We start with a 94-residue minibinder that lays its third helix across an acidic, mostly helical face of its target, a DUF3240 domain-containing protein from Fusobacteriales. Every structure and binding outcome here is a computed prediction, not a laboratory measurement.

Here is the target: MYFMFLKIIDIDYKDDIFLALESVEIDKASYVEGNNLDSILRDEMPIFKGFFKTEEDKSKKVILITALVKEKKQIDDFINILKEADIDIENDDIIRVVAWKVDYIFDKIEKS

And here is the starting binder: DDDDEEEDFDDFAREALKELREDADELQELAKDDEDAKKFVDALLSVIDKVEELRNSDDEGSEKELRRKFFKLLILLRRARKRLERRRRRRRRN

Predicted complex (target, then binder):
């Protein structure tokens, strides 16, 4: 079993990412909305104005997703579905994914 | 317990495919004056037909394949609509 940490960098794709997670049965997922640090530095501290790319086009928001994933293959398949759905995750800053094996899990006990 | 989940997804997919075909028909209307967009929407309709064929298939193990193709289709339709809406905004003048 793996713990997956997924960042949606371009939130225009938020719902597409959610659908892709459903397609591979990653169903123990939770998300939080966050702020893009570059956006905060640009808006809060004008001295950094001009140091960041595409100030008008860049979203101030990101989404962070955590999930428990049974098999590494589900993550591989999730990535492949996005590519097959014409989402250019290899060339554009859309998502970032890391995952690692879980040494300890506490969850509800299933009763017969 | 597992049987209930399988039946629920098939019923969901059947109803959702009806809505997806209606969405694709709407996209055809939006794309009628744009030949490249029209060809793309026609390809999406062909994918919908293939998903319905898979849903009616007697093929064992097709349930996971149906689920993956169905959600991929949803993503493709969402991206197509956004692409067409951006093209129409550029044509109407910024």
């Amino acid at each position: 079993m793996y713990f997956m940490f997924l960042k949606i960098i371009d939130i225009d794709y938020k719902d597409d990412i959610f659908l892709a997670l459903e397609s591979v049965e990653i169903d123990k997922a939770s998300y939080v909305e966050g702020n893009n640090l570059d956006s905060i530095l640009r808006d809060e501290m004008p001295i950094f104005k001009g140091f960041f790319k595409t100030e008008e086009d860049k979203s101030k928001k990101v989404i962070l997703i955590t999930a428990l994933v049974k098999e590494k293959k589900q993550i591989d398949d999730f990535i492949n579905i996005l590519k097959e759905a014409d989402i250019d995750i290899e060339n554009d800053d859309i998502i970032r994914v890391v995952a690692w094996k879980v040494d300890y899990i506490f969850d509800k006990i299933e009763k017969s | 317990d597992d049987d209930d989940e399988e039946e629920d997804f098939d019923d969901f997919a059947r109803e959702a495919l009806k809505e997806l075909r209606e969405d694709a028909d709407e996209l055809q209307e939006l794309a009628k004056d744009d030949e490249d967009a029209k060809k793309f929407v026609d390809a999406l309709l062909s994918v919908i037909d293939k998903v319905e064929e898979l849903r009616n298939s007697d093929d064992e193990g097709s349930e996971k394949e149906l689920r993956r193709k169905f959600f991929k289709l949803l993503i493709l339709l969402r991206r197509a609509r956004k692409r067409l809406e951006r093209r129409r905004r550029r044509r109407r003048r910024n």

In the middle of the interface, the binder's F71, L74, I75 and L76 cover a patch around target L19, A20 and A85. On either side, its arginines and lysines pair with target carboxylates. Each round alters the best design so far, the incumbent.

Round one changes I to T at position 75, where isoleucine rests against target D16, L19, A20 and A85. Predicted binding deteriorates sharply, and the binder cannot be placed reliably. Threonine is probably too small and polar for this largely nonpolar spot.

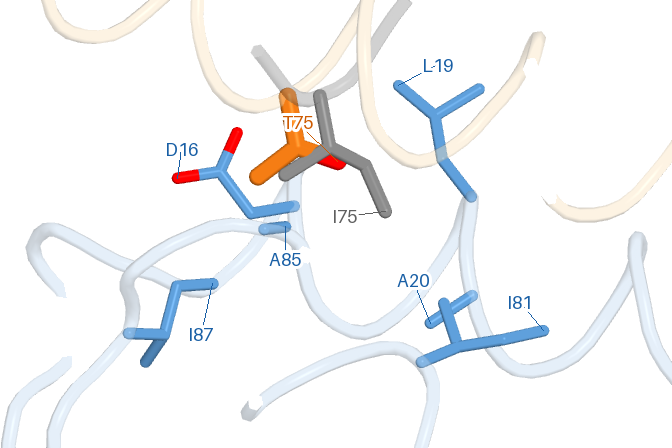
I to T at position 75 near target L19, A20 and A85, with the old side chain gray, the new one orange and target residues blue. Only one of the repeated predictions is pictured each time, with dashes for its possible hydrogen bonds; the description keeps to bonds found in a majority of the models.

Round two changes K to R at 64, R to L at 67 and R to P at 83. R67 forms a salt bridge and a backbone hydrogen bond with target E22, while K64 and R83 graze target E25 and D86, respectively. This binder should bind far less avidly than the incumbent. No dependable pose emerges; lost pairing or a proline disrupting the helix could be responsible.

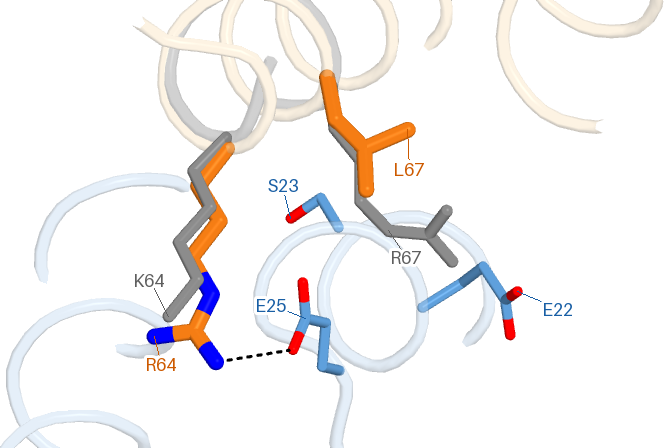
R to L at 67 and K to R at 64, beside target E22, S23 and E25.

Round three changes E to R at binder position 22, on the first helix and without lasting target contact. Once this is done, the modelled interaction is about the same, and the incumbent stays. Arginine finds no partner either, which may be why the charge reversal matters so little.

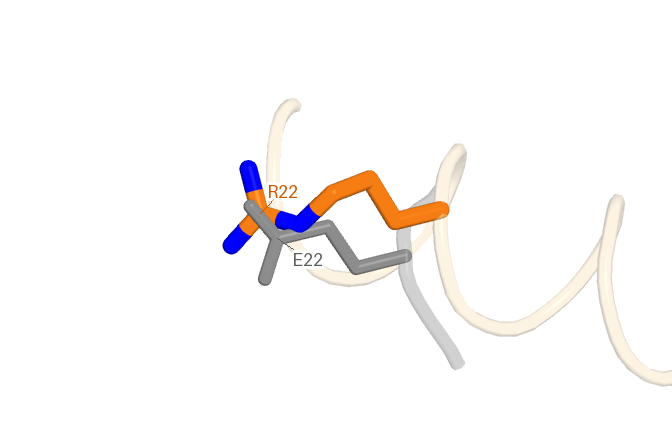
E to R at binder position 22, with no target residue nearby.

Round four changes R to S at 67, F to Y at 71 and I to V at 75. The original residues together cover target L19, A20, E22 and S23. All told, the variant is predicted to bind far more weakly. Its placement is uncertain, and we cannot separate the lost charge, the added ring hydroxyl and the shortened central side chain.

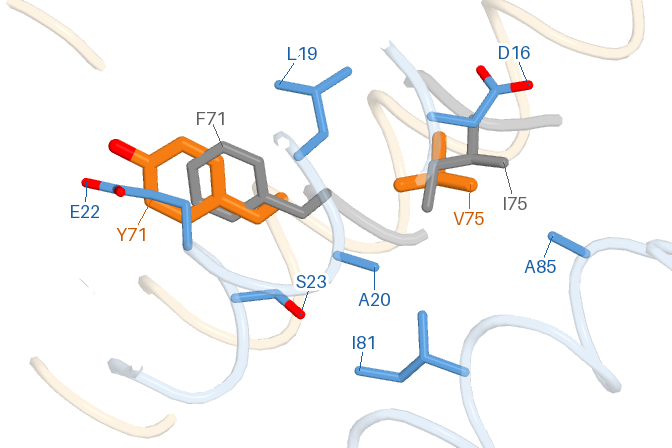
I to V at 75 and F to Y at 71, near target L19, A20, E22 and S23.

Round five changes F to V at 71, L to A at 76 and R to E at 78. F71 lies on target L19, E22 and S23, L76 touches target A85, and R78 pairs with target D15 and D16. For binding, this presumably makes the design far inferior to the incumbent. No convincing complex forms, perhaps because packing shrinks while glutamate faces like charges.

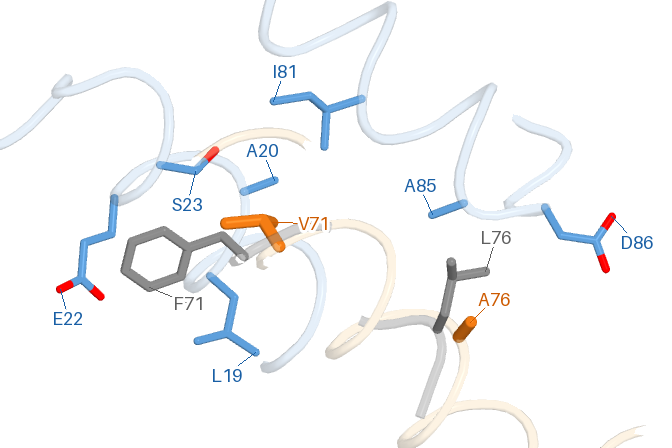
F to V at 71 and L to A at 76, near target L19, S23 and A85.

Round six changes A to S at 31, K to R at 64 and R to M at 68. A31 has no regular partner, K64 brushes target E25, and R68 touches target I81 and pairs with target D77, close to the target's positive K73. Predicted binding holds roughly steady, so nothing is kept. S31 and R64 make no lasting contact, while M68 lies against target D77 and I81. Relief from repulsion may offset the lost salt bridge.

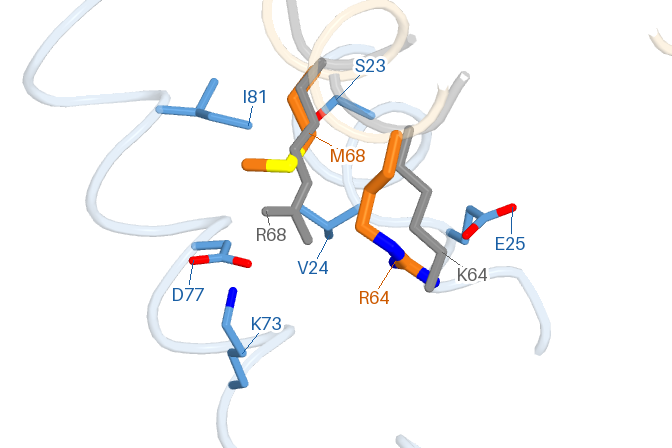
R to M at 68 and K to R at 64, near target K73, D77 and I81.

Round seven changes F to L at 71, L to Y at 76 and R to E at 78, revisiting the contacts with target L19, A85, D15 and D16. The binder should bind much less avidly. It has no trustworthy pose, and glutamate facing aspartates is again a suspect, though the packing changes may contribute.

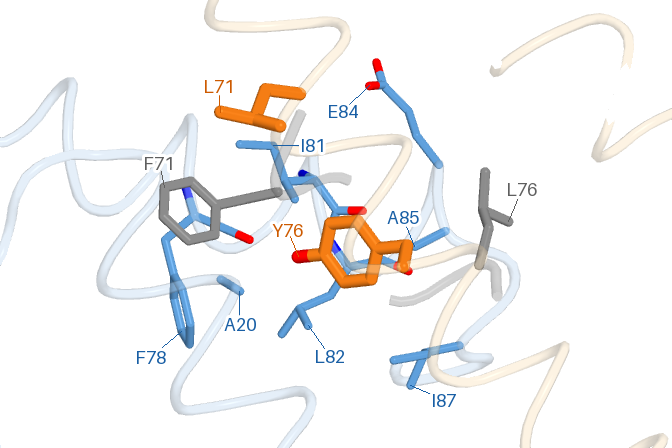
L to Y at 76 and F to L at 71, laid onto the earlier pose near target A20, I81 and A85.

Round eight changes A to Q at 16, R to M at 68 and K to L at 72. A16 is off the interface, while R68 and K72 pair with target D77 and E84, respectively. With these changes the computed interaction is strengthened, and we have a new incumbent. M68 meets target V24 and D77, L72 covers target E84 and A85, and Q16 stays unengaged. Binder K69 takes over the bridge to target E84, while R79 lets go of target D12. Leucine's nonpolar packing plausibly helps, though this round does not isolate it.

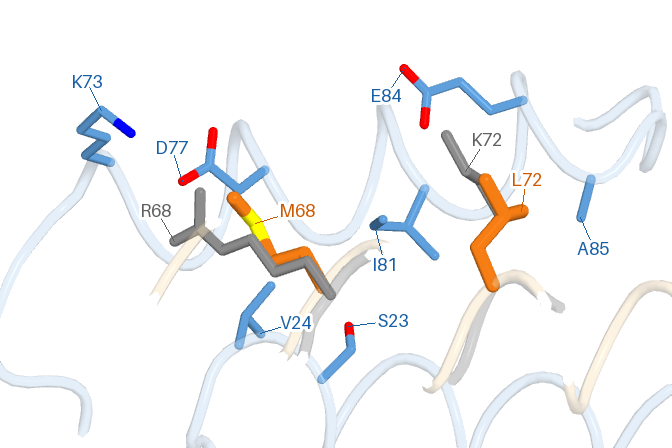
R to M at 68 and K to L at 72, near target V24, D77, E84 and A85.

Round nine changes L to Y at position 72, over target E84 and A85. All told, the variant is expected to bind far more weakly. Tyrosine keeps both neighbours and hydrogen bonds to the backbone of target E84, but binder K69 loses its salt bridge. The bulky ring may crowd out that pairing.

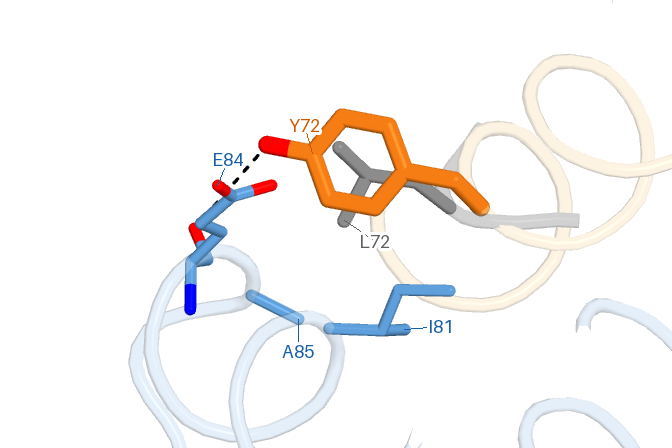
L to Y at 72, beside target I81, E84 and A85.

Round ten changes D to A at 10, K to Q at 50 and K to R at 69. Of these, only K69 engages the target, at its E84. In predicted binding this design is superior, and all three changes carry forward. R69 keeps the bridge and the others remain unengaged. Arginine may pair with better geometry, but the contacts do not explain the gain.

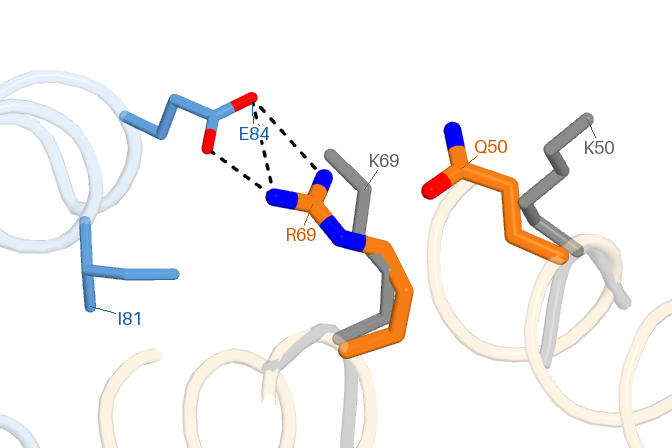
K to R at 69 and K to Q at 50, with target I81 and E84.

Round eleven changes R to Q at 69, R to K at 79 and R to E at 86. R69 pairs with target E84, R79 touches target Y13 and pairs with target D16, and R86 has no regular partner. Modelled binding deteriorates. Q69 only skims target E84, K79 shifts to target A85 and D86, and E86 stays free. Lost salt bridges and reduced positive charge are plausible causes.

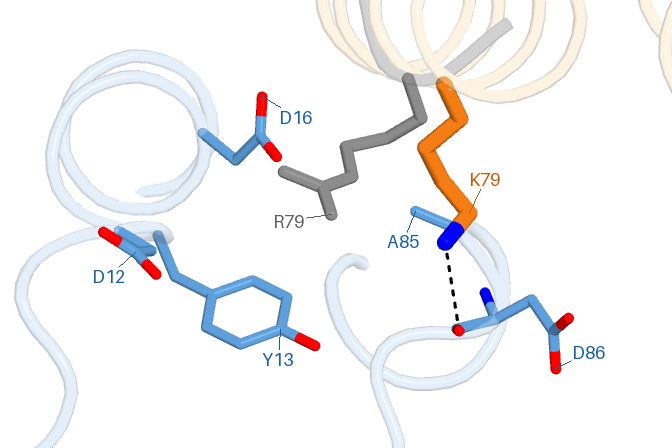
R to K at 79, among target Y13, D16, A85 and D86.

Round twelve changes I to H at position 75, amid target D16, L19, A20 and A85. This binder should bind far less avidly. It finds no reliable seat, suggesting that a polar ring suits this spot as poorly as threonine does.

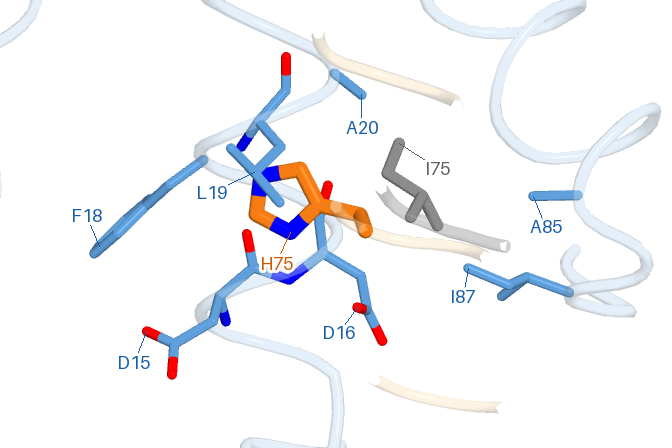
I to H at 75, laid onto the earlier pose near target D16, L19, A20 and A85.

Round thirteen changes D to G at position 58, in a loop outside the interface. The predicted interaction is essentially preserved, and the incumbent remains. Glycine also makes no lasting contact, so any added flexibility seems unimportant.

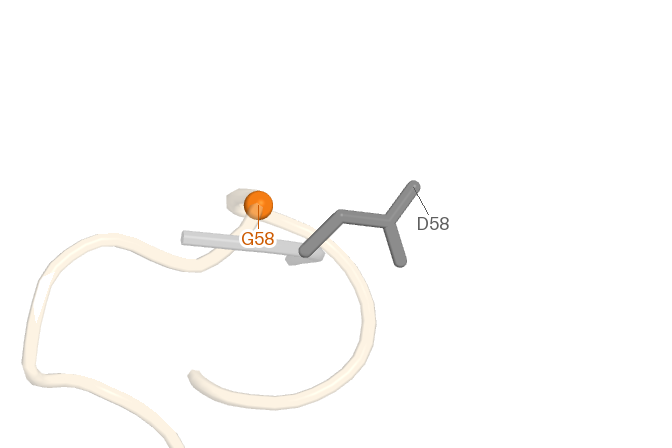
D to G at 58, with the old binder laid onto the new pose and no target residue nearby.

Round fourteen changes K to N at 39, R to Q at 78 and R to Y at 79. K39 grazes target D86, both arginines pair with target D16, and R78 also holds target D15. Altogether, the variant is computed to bind much more weakly. Its pose is unresolved, probably because those aspartates lose their positive partners.

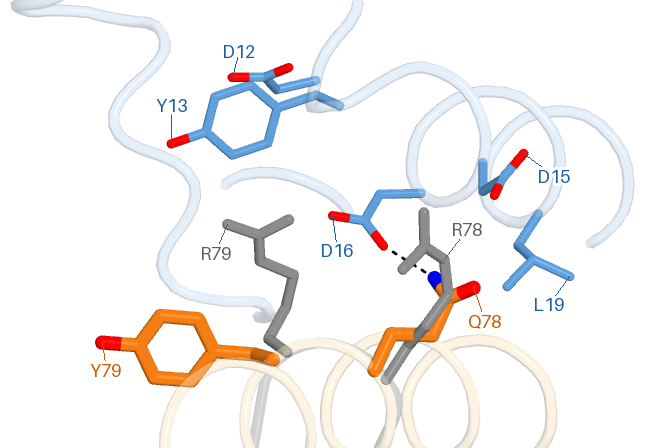
R to Q at 78 and R to Y at 79, near target Y13, D15 and D16.

Round fifteen changes I to K at 75, R to H at 78 and R to S at 79, replacing contacts with the target's central patch and its D15 and D16. That presumably makes for a far inferior binder. No clear docking emerges; burying a charge and giving up salt bridges could both hurt.

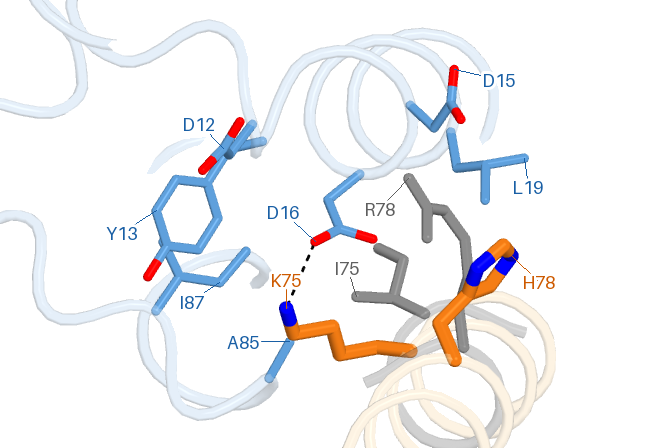
I to K at 75 and R to H at 78, near target D15, D16, L19 and A85.

Round sixteen changes R to A at position 83, which in the incumbent has no persistent target contact. Predicted binding improves, and we keep the change. A83 has no partner either, but binder K39 now pairs with target D86, and R79 leaves target Y13 and D16 to hydrogen bond with the backbone of target A85 and D86. Removing a positive neighbour one helical turn away may free R79 to move.

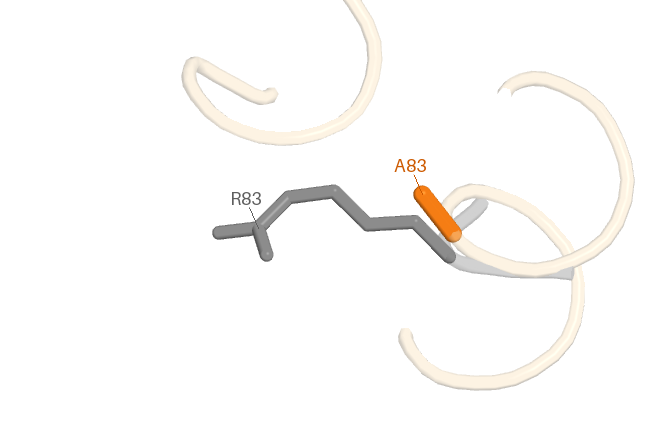
R to A at 83, with no target residue close enough to show.

Round seventeen changes E to V at 63, K to R at 64 and R to A at 89. Only K64 reaches the target, brushing its E25. This binder should bind about as avidly as the incumbent, which stays. V63 and A89 remain unengaged, and R64 pairs with target D77 but approaches target K73, so attraction and repulsion may cancel.

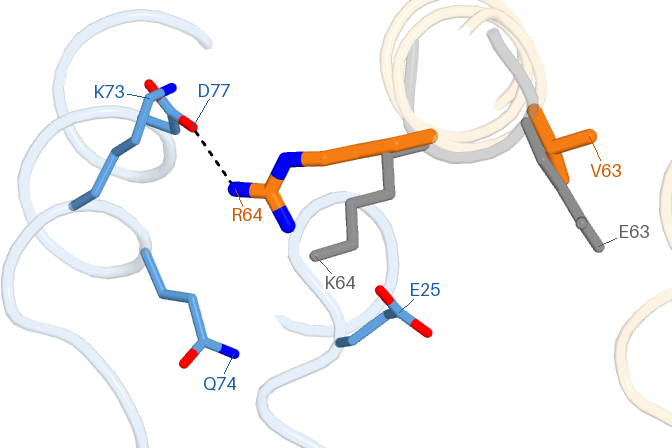
K to R at 64 and E to V at 63, near target E25, K73 and D77.

Round eighteen changes A to S at position 31, outside the interface. The modelled interaction is largely preserved, and the change is not kept. Serine also lacks a target partner, which likely explains the indifference.

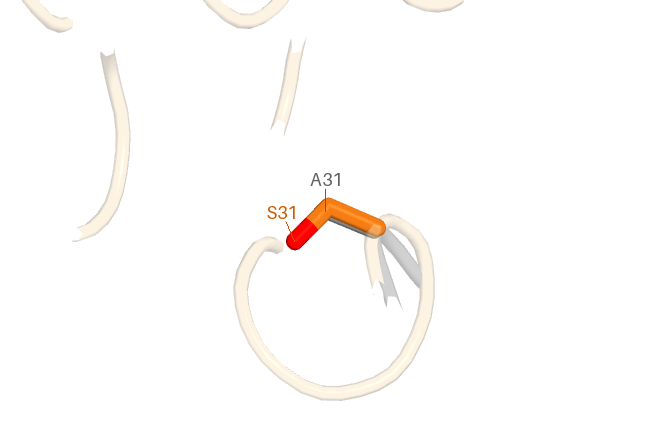
A to S at 31, with no target residue in range.

The best design overall is therefore the one from round sixteen, predicted to bind far better than the start and in a well-defined pose. It carries A10, Q16, Q50, M68, R69, L72 and A83.

Here is its sequence: DDDDEEEDFADFAREQLKELREDADELQELAKDDEDAKKFVDALLSVIDQVEELRNSDDEGSEKELRMRFFLLLILLRRARKALERRRRRRRRN

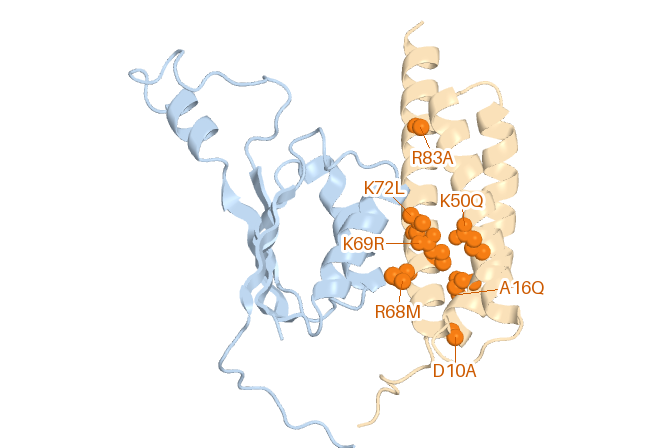
The whole final complex, target pale blue and binder pale orange, with side chains that differ from the start as orange spheres.

So what does this target want? The predictions favor a nonpolar centre, with binder F71, L74, I75 and L76 over target L19, A20 and A85, extended by M68 and L72. Around it they favor positive side chains: R67 for target E22, R69 for target E84, R78 for target D15 and D16, K39 for target D86, and R79 for the nearby target backbone, with a small alanine at binder position 83.

Single changes argue against polar residues at binder position 75 and tyrosine at 72. Combined changes suggest, less firmly, that we should avoid shrinking the central side chains, putting proline in the binding helix, or removing the arginines that face the target's acidic rim.